Side chains at the interface of a minibinder and RsfS

The binder covers a broad surface of ribosomal silencing factor RsfS from Caldisericum exile: an exposed face of its sheet, the neighbouring helical stretch, a loop and the C-terminal tail. It is a 93-residue minibinder with four strands and two helices. All structures and outcomes here are a model's predictions, and none has been checked by experiment.

Target sequence: MLLFWYNMSMKGKRLANFIVKVMEEKKGEDIKILDVKKLTIVTDYFVICTGNVSEHCDAISYEVEEKLKKKQITPISIDKGTDSSWIAMDYGSVIVHIMTEEKRKFYDLERIWEEVGPKITPKRKLKS

Starting binder: MARFELEAPNGTELKADIVKLNGIIFVLVRLTDANGNPKSVFVIYPFKNGKPTKEEIEEVAEEVVKKLKKKFGDEDEEIIEEAAEVIKELLEQ

Predicted starting complex, target first:
């Protein structure tokens, strides 16, 4: 019980804000938090950041991972696109997206989620 | 935007969000195995001509399967393959 409550103190918006500070320290640009709680069933927030080159995106990702590791927070998964010009880090209640400016404009995640309302499909069970 | 959930008899759960907009397919999947261990994958796929082709839809589904199988063992293959079929079905709409 106490360990459960103790670990819950840094998730959601508070976790997103911490990640923003780490991104700022690593000179990440155009940092945004998107509240997606009513738009996706997978997470609560996206934190989106621009790195100037793929190596900078890697450096930002590494620092986020290291700073959260010191707080006993490890990612559920880390995915990269075809190269390091896009990095996604899943921390459960927050998913981090670090992209070069070219990829950020091309994917336009902010606009996608702003324009798309949720469409709910009923839960489906596999046959046993 | 579409979303779906799958549940296997062994308690494995899969949640997915699918967005098809502005020449981009974005798929976000989280699979939590029977022991409560989650993994997730992201697929972003650009498509041409305003509407994705059947081939492009199949490529998205194959990439999702590939990434999920890389993170999970063969025991979750059935729910992963069913997710691919649902993704294709929803993208064809």
């Amino acid at each position: 019980m106490l360990l459960f409550w103790y670990n819950m103190s840094m998730k959601g918006k508070r976790l997103a804000n911490f990640i923003v500070k780490v991104m700022e320290e690593k000179k990440g640009e155009d940092i945004k938090i998107l509240d997606v709680k009513k738009l996706t069933i997978v997470t609560d927030y996206f934190v989106i950041c621009t790195g100037n080159v793929s190596e900078h995106c890697d450096a930002i990702s590494y620092e986020v991972e290291e700073k959260l590791k010191k707080k006993q927070i490890t990612p559920i998964s880390i995915d990269k696109g075809t190269d390091s010009s896009w990095i996604a880090m899943d921390y459960g209640s927050v998913i981090v997206h670090i992209m070069t400016e070219e990829k950020r404009k091309f994917y336009d995640l902010e606009r996608i989620w702003e324009e798309v309302g949720p469409k709910i499909t009923p839960k489906r069970k596999l046959k046993s | 935007m579409a979303r779906f959930e799958l549940e296997a008899p062994n308690g494995t759960e899969l949640k997915a969000d699918i967005v098809k907009l502005n020449g981009i397919i974005f798929v976000l999947v989280r699979l939590t195995d029977a022991n409560g261990n989650p993994k997730s994958v992201f697929v972003i796929y650009p498509f041409k001509n305003g509407k994705p082709t059947k081939e492009e839809i199949e490529e998205v589904a194959e990439e999702v399967v590939k990434k999920l199988k890389k993170k999970f063992g063969d025991e979750d293959e059935e729910i992963i393959e069913e997710a691919a079929e649902v993704i294709k079905e929803l993208l064809e709409q």

Each variant is made from the template, the best design so far, and compared with it. Swaps and numbered positions always refer to the binder.

Variant 1. What follows from A to I at position 8 (strand 1) and D to Q at position 17 (strand 2)? Prediction: By the model, binding is about as likely as before. I8 reaches target L126, which alanine only grazed. Q17 keeps the hydrogen bond to target T40 and meets W113, but loses the bond to the I41 backbone. The starting design remains the template.

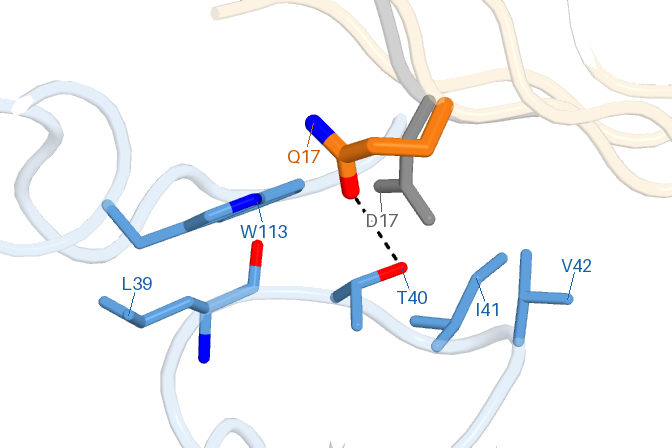
D to Q at position 17 near target T40, I41 and W113, with the old side chain gray, the new one orange and target residues blue. Only one of the repeated predictions is pictured each time, with dashes for its possible hydrogen bonds; some don't hold up in repeat predictions, and the text doesn't count them.

Variant 2. What about R to E at position 3 (strand 1) with F to L at position 26 (strand 3)? Prediction: The modelled chance of binding hardly moves. E3 gives up target L39, P118, K119 and I120 but holds I41 and T121, while L26 mostly withdraws from target W113. Neither original side chain seems essential. The template stands.

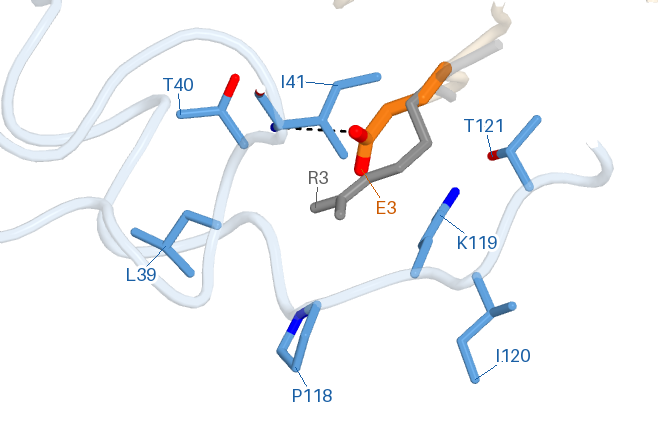
R to E at position 3, with target L39, I41, P118, I120 and T121.

Variant 3. How does the binder take N to E at position 22 (a loop) and S to I at position 40 (strand 4)? Prediction: It is less likely to bind, by the model, and is dropped. No reliable placement emerges. N22 made little contact, whereas S40 hydrogen-bonded to target S77 and D90. Isoleucine lacks serine's hydroxyl, a plausible cause, though neither swap is isolated.

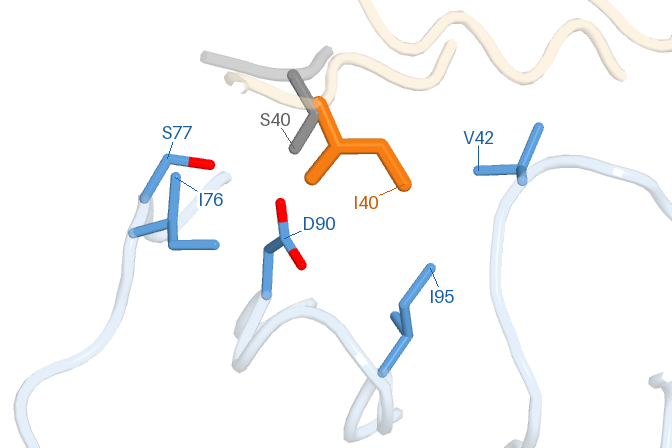
S to I at position 40, beside target I76, S77 and D90.

Variant 4. Suppose the swaps are D to E at position 17 and I to V at position 44 (strand 4)? Prediction: The model finds binding about equally likely. Both are conservative: E17 retains the hydrogen bonds to target T40 and I41, and V44 still rests against target W86 and Y107. Neither is kept.

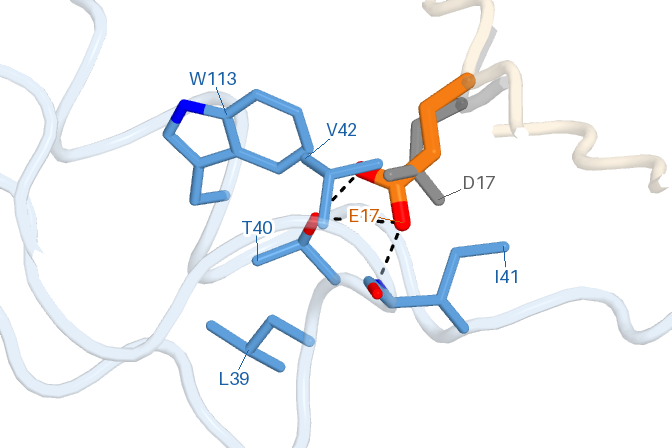
D to E at position 17, beside target T40 and I41.

Variant 5. What comes of E to A at position 13 and A to W at position 16, both in strand 2? Prediction: The computed likelihood of binding is much the same. A13 forfeits a salt bridge to target K123, apparently a dispensable one. A16 only brushed target I41, and the larger tryptophan finds no lasting partner. The template stays.

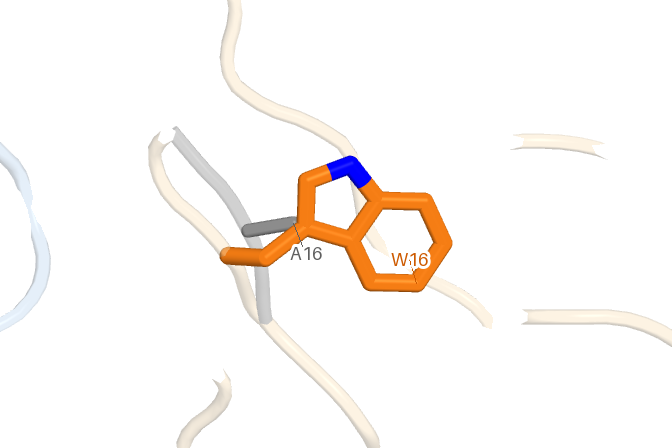
A to W at position 16, with no target residue close enough to draw.

Variant 6. And F to D at position 4 (strand 1) with S to K at position 40? Prediction: Binding becomes less likely in the model, so both are discarded. The complex is too uncertain to read new contacts. F4 lay against target T121, and S40 bonded to target S77 and D90. Lysine could in principle pair with D90, but this second setback suggests the site prefers something small.

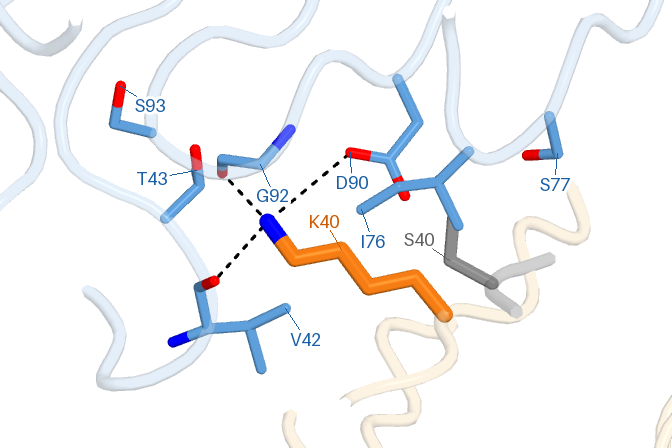
S to K at position 40, near target S77, D90 and G92.

Variant 7. What happens with R to I at position 30 (strand 3) and Q to D at position 93 (the C-terminus)? Prediction: The variant is far less likely to bind, by the model, and is set aside with no dependable arrangement. R30 formed a salt bridge with target D90 and hydrogen bonds to the backbone of target V42 and G92, which isoleucine's side chain cannot do. Q93 scarcely reached target K119, making position 30 the likelier cause.

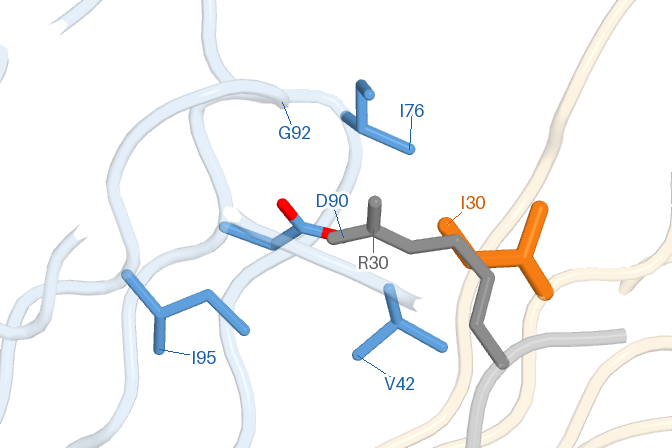
R to I at position 30, among target V42, D90 and G92.

Variant 8. How does R to F at position 30 fare with V to E at position 86 (helix 2)? Prediction: The modelled chance of binding falls sharply, and the template stands. The binder cannot be placed with confidence. Phenylalanine offers bulk without arginine's charge or hydrogen-bond donors. The swap at V86, which leaned on target R124, may also contribute.

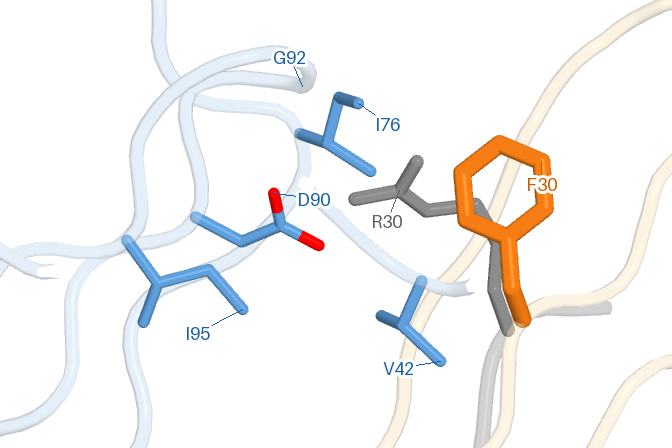
R to F at position 30, among target V42, D90 and G92.

Variant 9. What do D to N at position 17 and V to I at position 19 (strand 2) bring? Prediction: Binding is no more or less likely, by the model. N17 keeps the bonds to target T40 and I41 and adds one to the L39 backbone, so a negative charge looks unnecessary. I19 touches target I112 and W113 just as valine did. Neither carries forward.

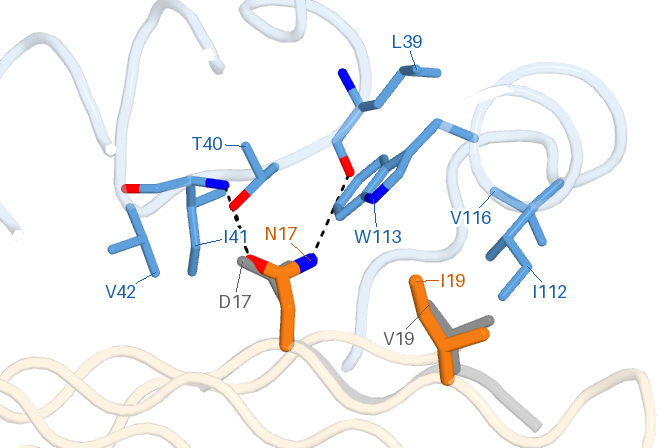
D to N at position 17 and V to I at position 19, with target T40, I41, I112 and W113.

Variant 10. What of I to L at position 24 (strand 3) and P to W at position 38 (strand 4)? Prediction: The model rates this variant less likely to bind, and it is dropped. Its placement is uncertain. I24 sat against target F106 and Y107, and P38 against target I76. Altered branching or tryptophan's bulk could spoil those fits, but the two cannot be separated.

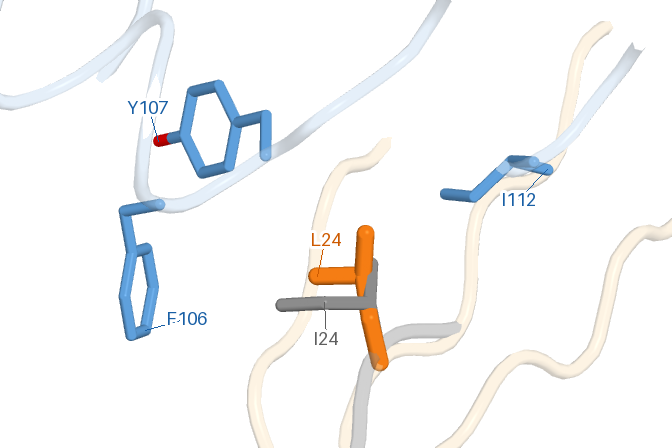
I to L at position 24, laid onto the earlier design's pose, near target F106, Y107 and I112.

Variant 11. What results from A to Y at position 2 (strand 1) and D to H at position 17? Prediction: The computed prospect of binding is essentially level. Y2 makes fuller contact with target K119. H17 loses the bond to target I41 and meets W113, yet still hydrogen-bonds to T40, like every residue tried there. The template is unchanged.

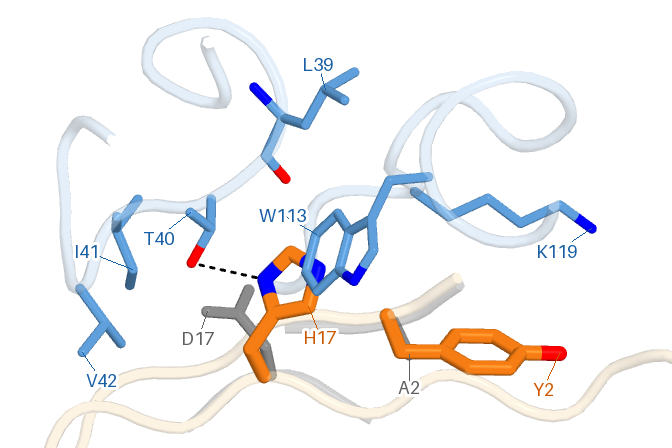
D to H at position 17 and A to Y at position 2, with target T40, W113 and K119.

Variant 12. Does it matter if the swaps are E to I at position 5 (strand 1) and I to D at position 79 (helix 2)? Prediction: By the model, the variant is about as likely to bind. I5 preserves the contacts with target I41 and K123 and the main-chain pairing with R124, which needs no particular side chain. Binder D79 lets go of target L126 at little apparent cost. Neither is adopted.

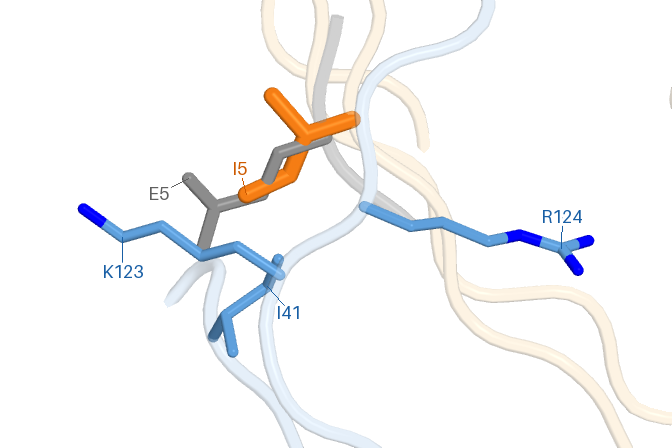
E to I at position 5, beside target I41, K123 and R124.

Variant 13. What is the effect of M to N at position 1 (the N-terminus) and R to N at position 3? Prediction: This variant is more likely to bind, by the model, and becomes the template. N1 leaves target W113, stays by V116 and hydrogen-bonds to the G117 backbone. N3 loses target L39, P118 and I120 but keeps I41 and bonds to K119 and T121. Short amides may suit this exposed backbone, though the contacts do not clearly explain the gain.

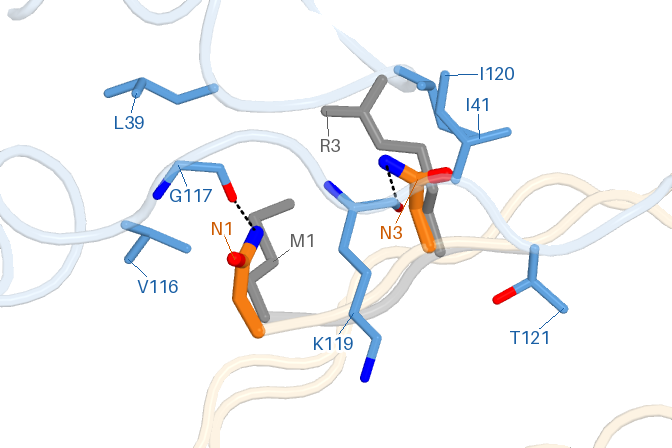
R to N at position 3 and M to N at position 1, with target I41, V116, G117, K119 and T121.

Variant 14. How does R to F at position 30 do alongside V to A at position 43 (strand 4)? Prediction: Binding is far less likely in the model, and both swaps are rejected. No trustworthy complex emerges. V43 had no stable target contact, though it could support the fold. Removing R30 has now gone badly with three different companion swaps, which points to its polar bonds around target D90.

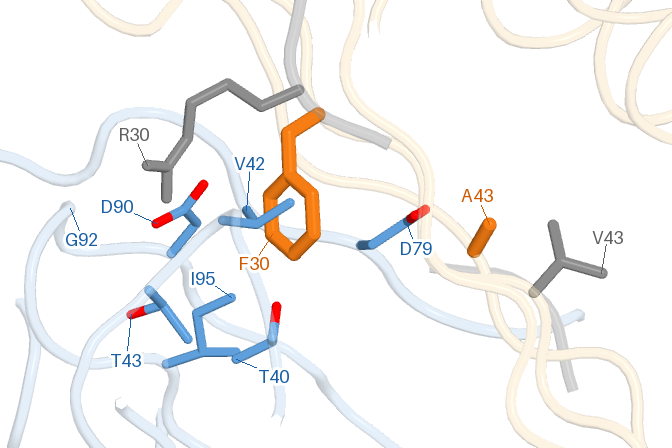
R to F at position 30 and V to A at position 43, laid onto the earlier design's pose, with target V42, D90 and G92.

Variant 15. What about I to V at position 24 with I to R at position 44? Prediction: The model makes this variant far more likely to bind, and it is the new template. I44 offered only nonpolar contact with target W86 and Y107. R44 stays against W86, forms a salt bridge with target D79 and hydrogen-bonds to the backbone of both. V24 keeps target Y107 but loses I112. Arginine's added polar bonds probably drive the gain, although the swaps arrive together.

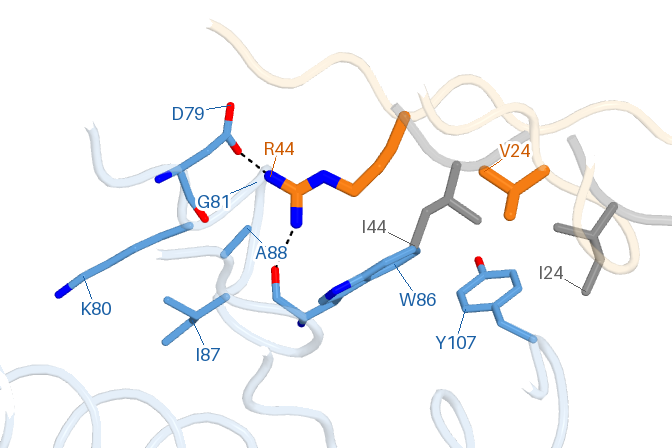
I to R at position 44 and I to V at position 24, with target D79, W86 and Y107.

Variant 16. What follows from N to Y at position 3 and L to A at position 21 (strand 2)? Prediction: The chance of binding rises, by the model, and both swaps enter the template. Y3 extends asparagine's contact with target I41 and I120 to L39, T40 and P118, a largely nonpolar patch suited to a ring. A21 sheds target W86, Y107 and I112, retaining L109. Its smaller size may let binder N22 approach, since that residue now pairs with the Y107 backbone. Either swap could be responsible.

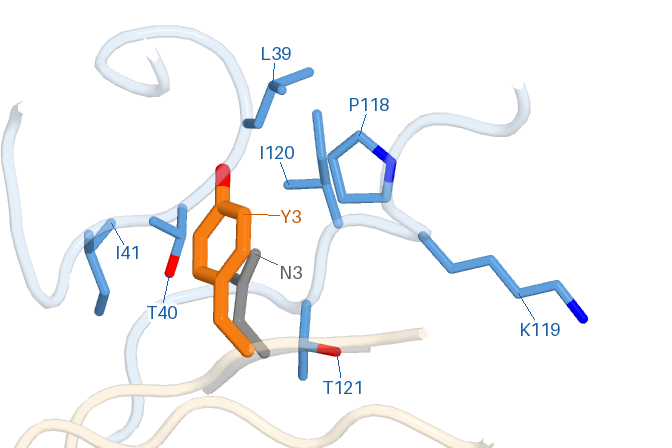
N to Y at position 3, among target L39, T40, I41, P118 and I120.

Variant 17. How do L to V at position 6 and E to P at position 7, both in strand 1, turn out? Prediction: The modelled likelihood of binding holds roughly steady. V6 still lies against target R124. Proline has no backbone NH, and P7 loses the main-chain pairing with target R124 and L126, so this end of the pairing seems expendable. The template stays.

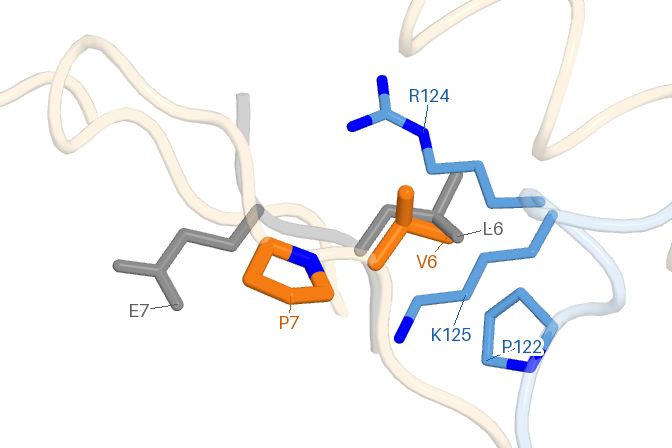
E to P at position 7 and L to V at position 6, near target P122, R124 and K125.

Variant 18. What comes of N to I at position 22 and F to L at position 42 (strand 4)? Prediction: The variant is far less likely to bind, by the model, and is not kept. N22 hydrogen-bonded to the backbone of target F106 and Y107, whereas I22 just skims F106. F42 spread over target D79, A88, M89, D90 and I95, while L42 hardly reaches D79 and A88. Both losses may matter.

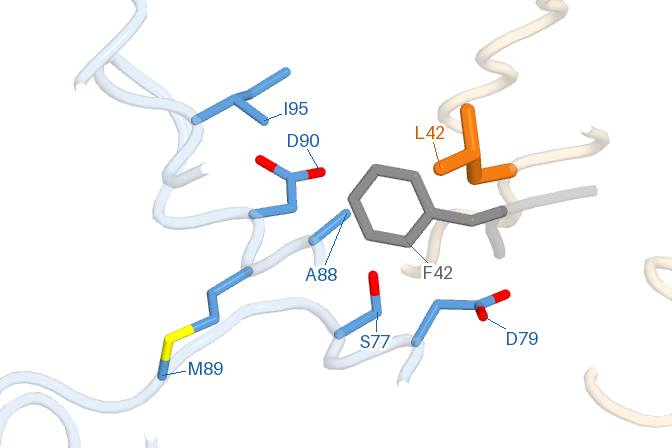
F to L at position 42, with target D79, A88, M89, D90 and I95.

The best design overall is variant 16, which carries N1, Y3, A21, V24 and R44. It has a confidently modelled interface and is predicted to be far more likely to bind than the start.

Final binder: NAYFELEAPNGTELKADIVKANGVIFVLVRLTDANGNPKSVFVRYPFKNGKPTKEEIEEVAEEVVKKLKKKFGDEDEEIIEEAAEVIKELLEQ

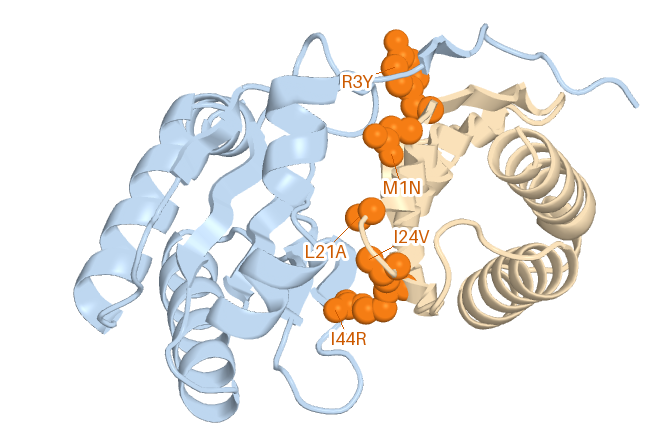
The whole final complex, with the target pale blue, the binder pale orange and side chains that differ from the start as orange spheres.

What this target wants, as far as paired swaps can show, centres on its sheet. The predictions favor arginine at binder position 30 for target D90 and nearby backbone, and arginine at position 44 for target D79 and W86. Between them they favor a small hydrogen-bonding serine at position 40 and a broad phenylalanine at position 42. At the edges they favor tyrosine at position 3 by target I41, and compact residues at positions 21 and 24 flanking an asparagine at 22 that bonds to the target's F106 and Y107 backbone. Position 17 accepts varied polar side chains that reach target T40, and contacts with the far end of the tail appear forgiving.

The predictions argue most firmly against nonpolar residues at position 30. They also discourage larger residues at position 40 and, less certainly, the pairings of L24 with W38 and I22 with L42 in the binder.